# An antibody Fv against a probable thioredoxin

The starting design was an antibody Fv modelled across a helix and adjoining loop of a probable thioredoxin from *Archaeoglobus fulgidus*. Every verdict on binding, like every structure, was computed rather than measured.

Target: MVMMKLFTSPTCPYCPKAEKVVSKVAKEEGVLAINLPVNTDEGLKEALKFGIRGVPALVINDKYLILGVPDEGELRQLIRKLKGGEEYGAS

Starting design: VH: QVQLVQSGAEVKKPGASVKVSCKASGYTFTGYLINWVRQAPGQGLEWMGEIMPRLDYTYYDEKFQGRVTMTRDTSISTAYMELSRLRSDDTAVYYCARTPFLLYEEGSYWGQGTTVTVSS VL: DIQMTQSPSFLSASVGDRVTITCRASQSIIDYLAWYQQKPEKAPKRLIYKAESLESGVPSRFSGSGSGTEFTLTISSLQPEDFATYYCQQNLGRTLTFGQGTKLEIK

Predicted structure:
Amino acid sequence: MVMMKLFTSPTCPYCPKAEKVVSKVAKEEGVLAINLPVNTDEGLKEALKFGIRGVPALVINDKYLILGVPDEGELRQLIRKLKGGEEYGAS
Amino acid sequence: QVQLVQSGAEVKKPGASVKVSCKASGYTFTGYLINWVRQAPGQGLEWMGEIMPRLDYTYYDEKFQGRVTMTRDTSISTAYMELSRLRSDDTAVYYCARTPFLLYEEGSYWGQGTTVTVSS
Amino acid sequence: DIQMTQSPSFLSASVGDRVTITCRASQSIIDYLAWYQQKPEKAPKRLIYKAESLESGVPSRFSGSGSGTEFTLTISSLQPEDFATYYCQQNLGRTLTFGQGTKLEIK
């Protein structure tokens, strides 16, 4: 199972672009994506957990960190790889 | 208008502990990280760790792990740094500093510093 | 930890000079770099954040540039009040690290 966590803030000028890329890839690949604004306690706690000090930032499966606006093609390739690995690794 | 006022100078013996306070005013205390930075005589700046006052969150430099405790009292807008098992090389000026959570935002303010002298 | 190395460690200059201080990171920190000024017996003051952004109230003669591993602080026309020690700080890592400092002296 693949989950994307996108960290944002209300004042972040590049966050709308990151939201569009993540939303598009999540819909295309049928995976979960959530937006975690760092001005909320939940978003702030999660961002501090991963040492995030700048937005937009994307964490995938609590392991892969991408800073800035993700490249759509590179993101899609990573998601497909993780979906394939999860599917084969499931017992 | 933003102000951080630290407690006064301390003289301690090796093995003791020190607790430095940092009282904040002029802003919403819970909205910003508080960093602790020290500077030994004639030396550069050394980051010790940080606390987010709104949360139960601290993070310490590995060098101080096990000896430092950072706390806060949000009812009086005050952060604290406690350093235990003091050694002579802990002699330094200790600063608190307010920074935004997102480090690309302006608004960095520092306390006046607290001199801690550790001598036999 | 990400190591920060400043050069020069000491710099002697006259009022009116253009001064450049450099900072090198042991790995890319993108633009997660700040510059601080510290005068004797005073707390540090942040001048620049995000490599190039000036704090409110910082004179326009100060500028920052760079990304990745190499960064510069420039003072375009040195003033008497600019004689101080300057530090860079990276803030990409979990542990924030300062450069060793550059002492800027008159003469």

Numbering is sequential along each chain. Binder residues carry VH or VL, and unprefixed residues belong to the target.

VH Met52, VH Leu55, VH Tyr57 and VH Phe101 covered the helix around Leu44 and Leu48, while VH Arg54 paired with Asp41. On the loop, Arg53 formed a salt bridge with VH Glu50 and hydrogen bonds with the backbones of CDR-H3 and CDR-L3.

## 1. VH E105Y and VL Y32Q

VH Glu105 had grazed Thr11, and VL Tyr32 had rested on Arg53 and Gly54. Per the model, these swaps probably impaired recognition, and they were dropped. VH Tyr105 reached Tyr14 and VL Gln32 met Leu67, but VH Phe101 left Val38 and Ala47. Peripheral gains may not have repaid the lost central packing.

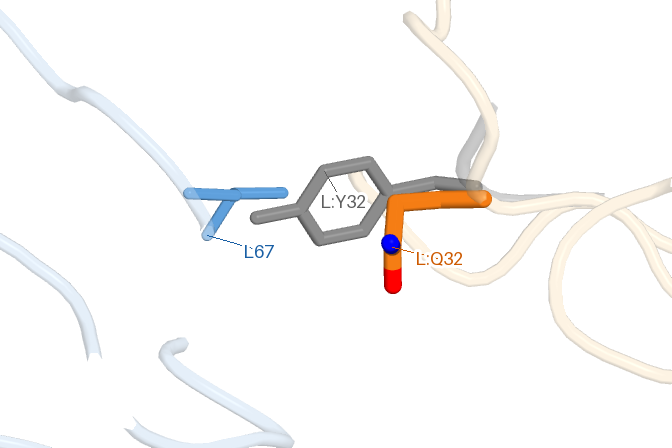
VL Y32Q near target Leu67, with the old binder overlaid on the new pose (old side chain gray, new orange, target blue). The close-ups each come from a single predicted structure, whose polar contacts are dashed; the text follows the consensus of the predictions, so the two can differ.

## 2. VH R54H and VH L55Y

In CDR-H2, VH Arg54 had paired with Asp41, and VH Leu55 had touched Leu44 and Lys45. In a word, the prediction was worse, so the baseline stood. VH Tyr55 spread along the helix and hydrogen-bonded to Asp41, which VH His54 hardly reached. Losing the salt bridge may have outweighed the added contact.

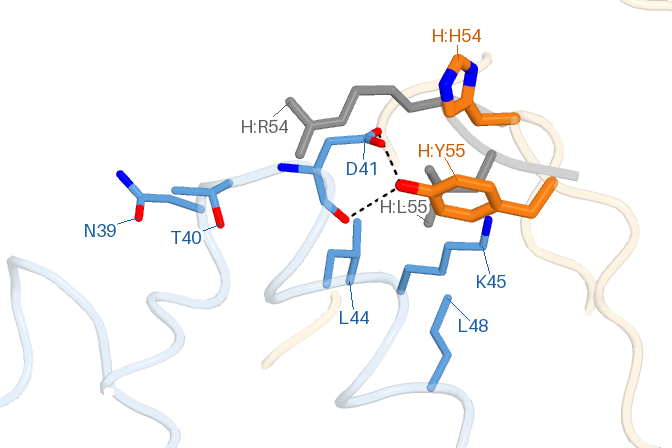
VH R54H and VH L55Y beside target Asp41, Leu44, Lys45 and Leu48.

## 3. VH Y104I and VL Y32L

VH Tyr104 had covered Gly54 and Val55, and VL Tyr32 had covered Arg53 and Gly54. Under these swaps, predicted affinity moved downward, and neither was kept. VH Ile104 retained only Gly54, while VL Leu32 merely brushed Leu67. Flat rings probably suited the exposed backbone around glycine better than branched side chains did.

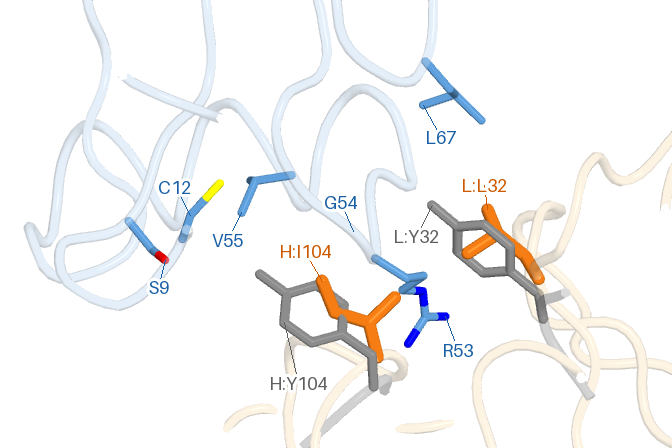
VH Y104I and VL Y32L around target Arg53, Gly54, Val55 and Leu67.

## 4. VH L103P and VL L96F

Both leucines had lain against Arg53, with VH Leu103 also bonding to it backbone to backbone. According to the model, recognition probably stayed intact, and the baseline was retained. Both replacements still touched Arg53. Proline, lacking an amide hydrogen, lost the bond, but a new one from VH Tyr104 to the Val55 backbone may have compensated.

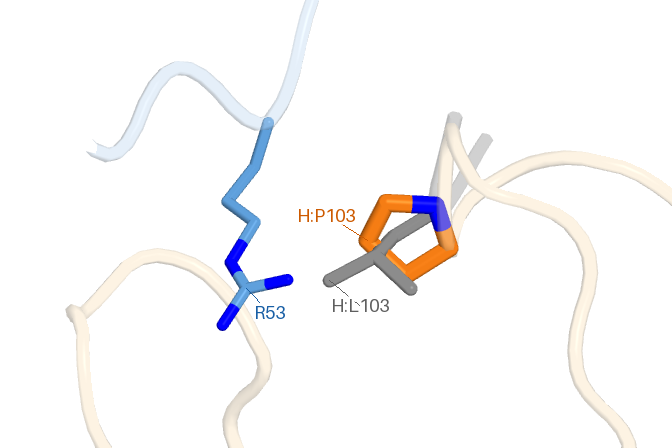
VH L103P beside target Arg53.

## 5. VL L96D

This swap put a carboxylate where VL Leu96 had touched Arg53. The computed verdict was neutral, and the leucine stayed. VL Asp96 scarcely reached the arginine and formed no salt bridge, although VH Leu33 and the VH Pro100 backbone now engaged it. An opposite charge nearby apparently offered little without the geometry to pair.

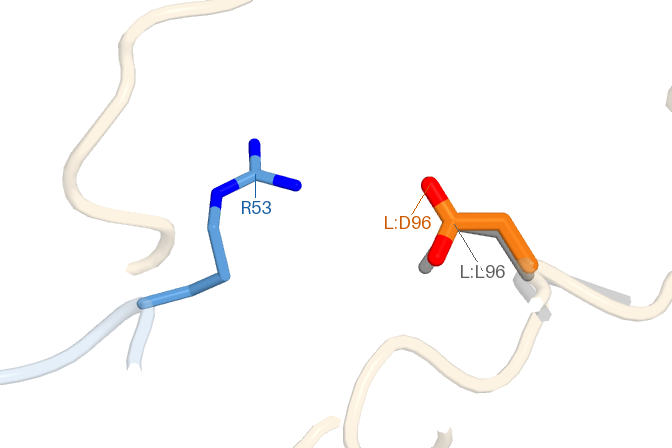
VL L96D beside target Arg53.

## 6. VH M52N and VL G93K

VH Met52 had covered Leu44 and Leu48, and the VL Gly93 backbone had bonded to Arg53. Predicted affinity fell steeply, and the pair was discarded. No reliable pose emerged to explain why. Asparagine may have been too polar for the leucine patch, or lysine may have crowded and repelled Arg53.

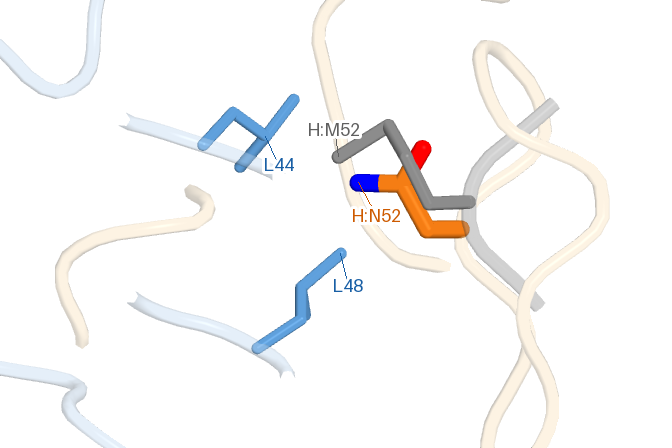
VH M52N with target Leu44 and Leu48.

## 7. VH R54K and VH L103S

VH Arg54 had paired with Asp41, while VH Leu103 had held Arg53 through packing and a backbone bond. Per the model, these swaps probably enhanced recognition, and they entered the baseline. Lysine preserved the salt bridge, and serine kept the bond while shedding the packing. No new contact explained the gain, and neither swap could be credited alone.

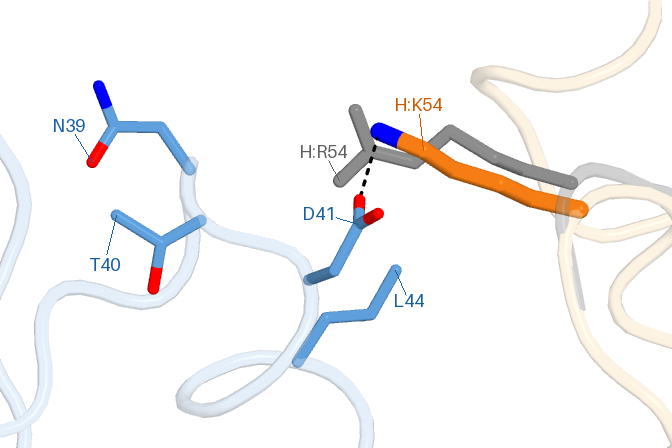
VH R54K near target Asn39, Thr40, Asp41 and Leu44.

## 8. VL E52D and VL N91I

VL Glu52 had made no lasting target contact, and VL Asn91 had only skimmed Arg53. The prediction came out neutral, leaving the baseline unchanged. Despite small contact gains in VH, both replacements remained marginal to the interface, which probably explained their lack of effect.

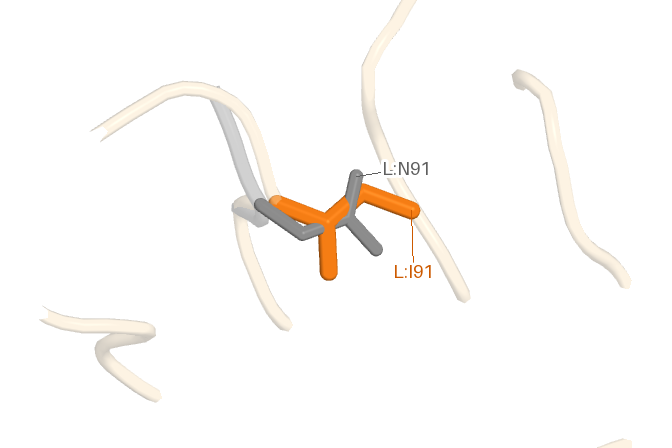
VL N91I, with no target residue close enough to draw.

## 9. VH M52I

VH Met52, which had lain across Leu44 and Leu48, was swapped alone. Modelled affinity dropped sharply, so methionine stayed. Isoleucine touched the same leucines, yet VH Leu102, VH Tyr104 and VL Tyr32 all lost their packing on Gly54. Its branching may have shifted the whole pose, suggesting that shape mattered here as well as hydrophobicity.

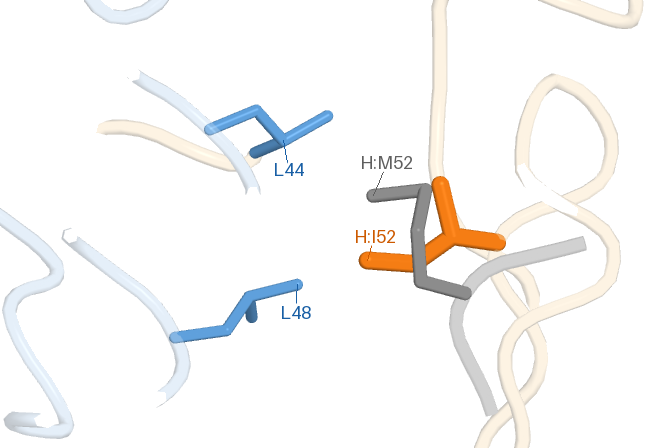
VH M52I against target Leu44 and Leu48.

## 10. VH S103V and VL L96A

VH Ser103 had bonded to the Arg53 backbone, and VL Leu96 had leaned on that residue. The model suggested that recognition was preserved, and the baseline stood. Valine kept the bond, but alanine lost contact and CDR-L3 gave up its hydrogen bonds to Arg53. New packing on the arginine by VH Phe101 and VH Leu102 may have offset this.

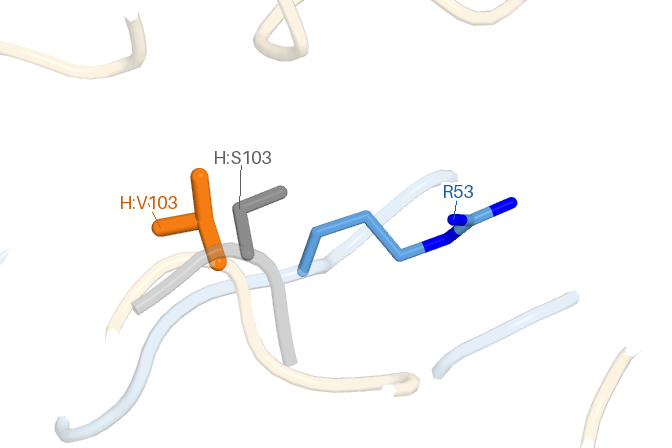
VH S103V beside target Arg53.

## 11. VH S103P and VL I30G

VH Ser103 had supplied a backbone bond to Arg53, and VL Ile30 had touched Leu67 on a target strand. The predicted result was far worse, and both swaps were dropped. Proline met Arg53 without bonding, and glycine left Leu67, although VL Leu92 moved onto it. Weakening separate anchors together probably compounded the cost.

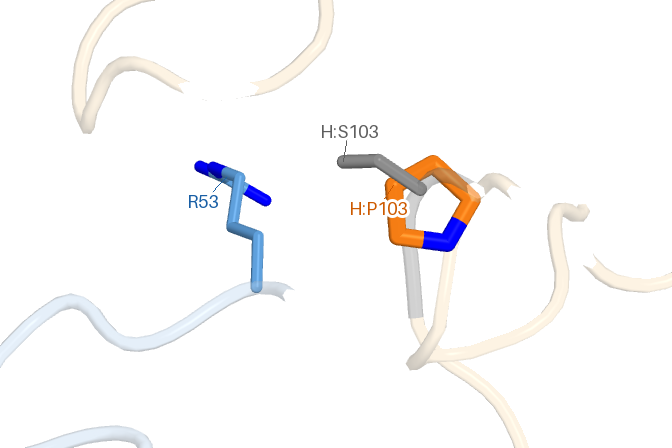
VH S103P next to target Arg53.

## 12. VH S103P

Here VH Ser103, the backbone partner of Arg53, changed alone. Computed affinity moved downward, and serine was retained. Proline lost the bond and settled on Gly54, which VH Tyr104 left. The bond probably mattered, though round 4 suggested that its loss could be offset. The steeper fall in round 11 implied an added cost from VL I30G.

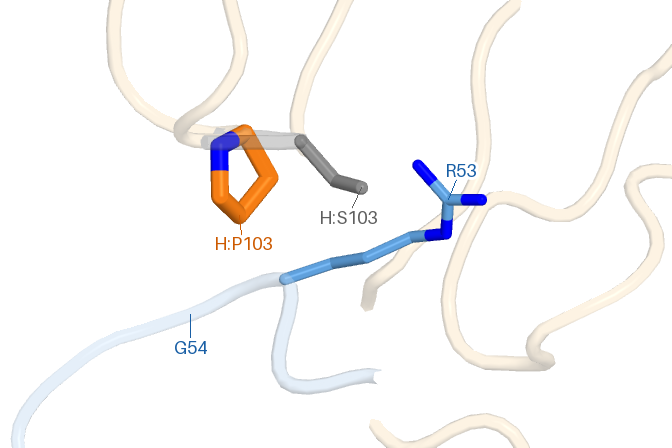
VH S103P with target Arg53 and Gly54.

## 13. VH S108V and VL E52D

Neither VH Ser108 in CDR-H3 nor VL Glu52 in CDR-L2 had touched the target consistently. In the model, the pair probably improved recognition, and both joined the baseline. The replacements also lacked steady contacts, but VL Leu92 gained Leu67, while packing lapsed between VH Tyr104 and Val55 and between VL Tyr32 and Arg53. The benefit was presumably indirect, perhaps through loop positioning.

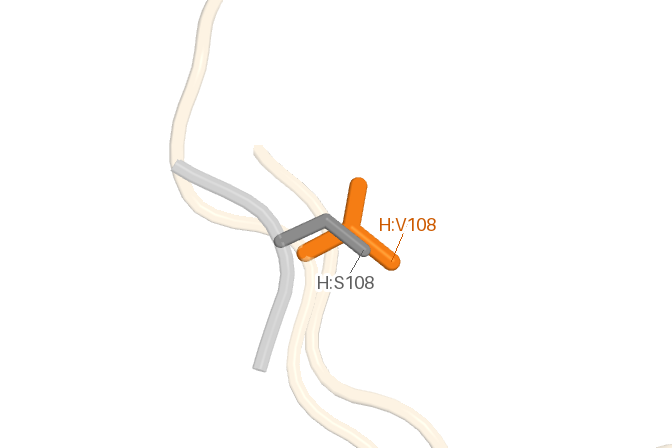
VH S108V, with no target residue near enough to show.

## 14. VH E106P

VH Glu106, also in CDR-H3, had no regular partner on the target. The prediction was slightly better, and the swap was carried forward. Contacts did not change and so offered no explanation. Proline may have stiffened the loop in a useful shape.

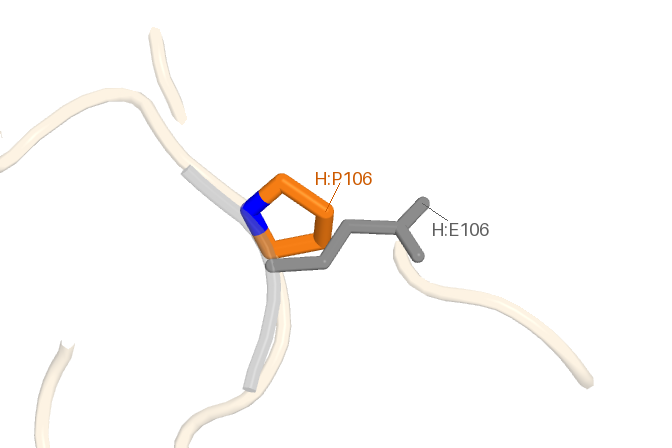
VH E106P, with no target residue within drawing range.

## 15. VH L102E and VL L92E

VH Leu102 had rested on Gly54 and Val55, and VL Leu92 on Leu67. Under these swaps, predicted affinity plunged, so both leucines stayed. VH Glu102 made only glancing contacts, even with Arg53, and VH Tyr104 lost its hold on the loop, while VL Glu92 still touched Leu67. Placing charges against nonpolar surface probably carried a desolvation cost.

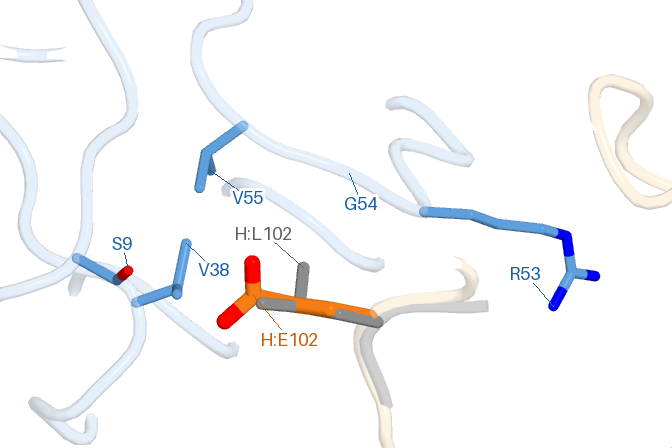
VH L102E among target Ser9, Val38, Arg53, Gly54 and Val55.

## 16. VH S103E and VL N91A

VH Ser103 had bonded to the backbone of Arg53, a residue VL Asn91 had only brushed. The computed verdict was far worse, and the baseline held. Both contacts survived, and although VL Leu92 left Leu67, VL Tyr32 reached it, so the contacts explained little. A partly buried, unpaired glutamate was one possible cause.

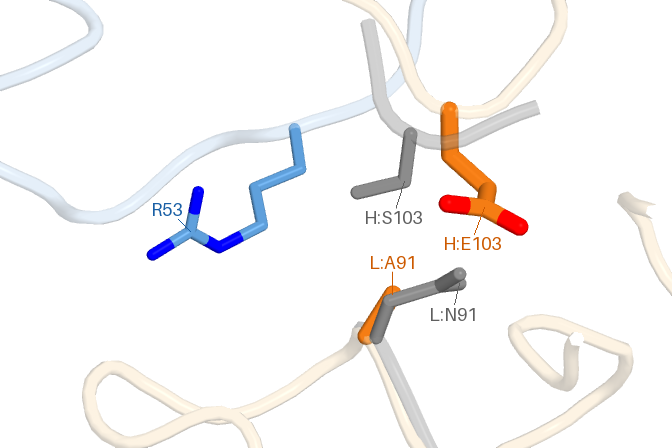
VH S103E and VL N91A near target Arg53.

## 17. VH K54Y and VL N91V

VH Lys54 had formed the salt bridge to Asp41, and VL Asn91 had grazed Arg53. Expected affinity did not move appreciably, and neither swap was adopted. Tyrosine lay against Asp41 and hydrogen-bonded to it, while valine stayed marginal. A neutral donor with added packing could apparently stand in for the charge pair.

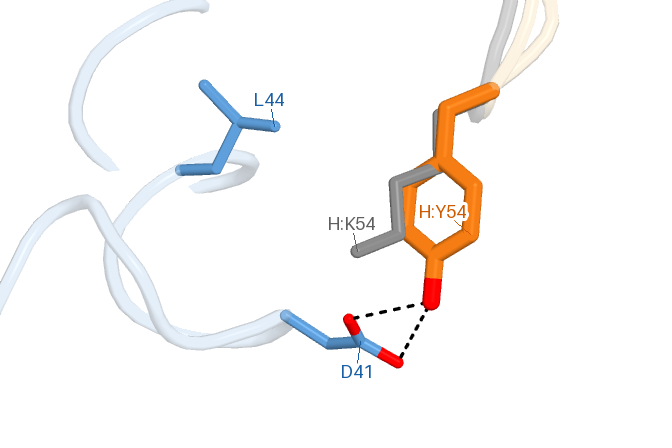
VH K54Y beside target Asp41 and Leu44.

## 18. VH E50Q and VL R94W

VH Glu50 had paired with Arg53. VL Arg94 had touched Gly51, bonded to the Leu48 and Lys49 backbones, and held Arg53 through its own backbone. Per the model, the swaps probably impaired recognition severely, and they were rejected. No pose could be trusted. Neutralizing the partner of Arg53 or introducing a bulky indole could each have been responsible.

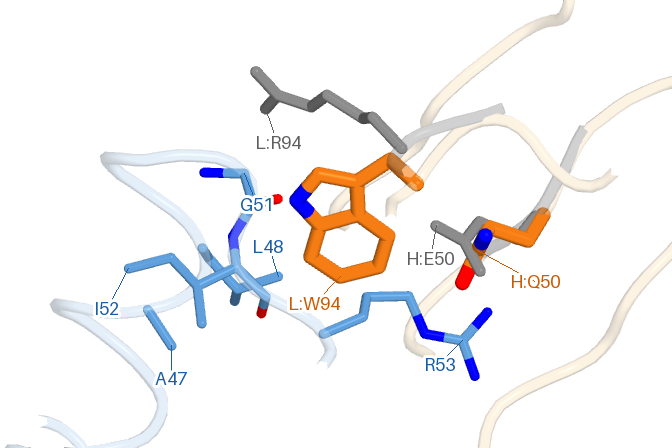
VH E50Q and VL R94W near target Leu48, Gly51 and Arg53, with the old binder overlaid on the new pose.

## What this target wants

The best design emerged from round 14 and carried VH R54K, VH L103S, VH E106P, VH S108V and VL E52D. It was predicted to bind far better than the start, with a confidently modelled interface.

Final design: VH: QVQLVQSGAEVKKPGASVKVSCKASGYTFTGYLINWVRQAPGQGLEWMGEIMPKLDYTYYDEKFQGRVTMTRDTSISTAYMELSRLRSDDTAVYYCARTPFLSYEPGVYWGQGTTVTVSS VL: DIQMTQSPSFLSASVGDRVTITCRASQSIIDYLAWYQQKPEKAPKRLIYKADSLESGVPSRFSGSGSGTEFTLTISSLQPEDFATYYCQQNLGRTLTFGQGTKLEIK

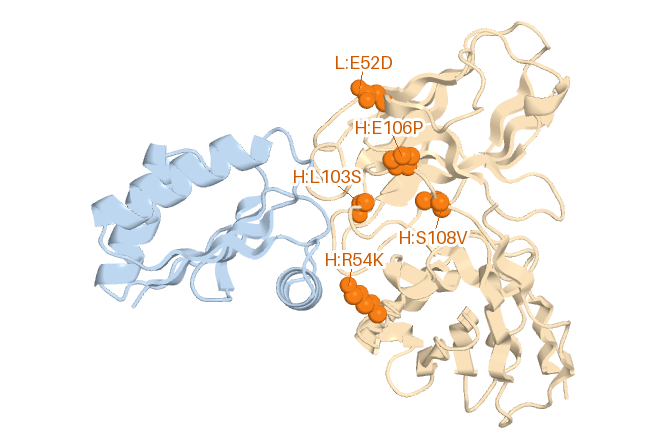
The final complex, with the target pale blue, the binder pale orange and side chains changed from the start as orange spheres.

On the helix, the predictions favored hydrophobic cover for Leu44 and Leu48, with unbranched VH Met52 alongside VH Leu55, VH Tyr57 and VH Phe101. At VH position 54, they favored a cation or hydrogen-bond donor able to reach Asp41.

On the loop, the preferred designs surrounded Arg53 with acidic VH Glu50 and the backbones of VH Ser103, VL Gly93 and VL Arg94. They covered Gly54 with VH Leu102 and the rings of VH Tyr104 and VL Tyr32, and met neighboring Leu67 with nonpolar VL Ile30 and VL Leu92. VL position 96 was tolerant, and some gains accompanied swaps outside direct contact.

The predictions argued against isoleucine at VH position 52 and proline in place of VH Ser103. Less certainly, because the swaps came in pairs, they discouraged neutralizing VH Glu50, replacing the rings over Gly54, or putting glutamate at VH positions 102 and 103.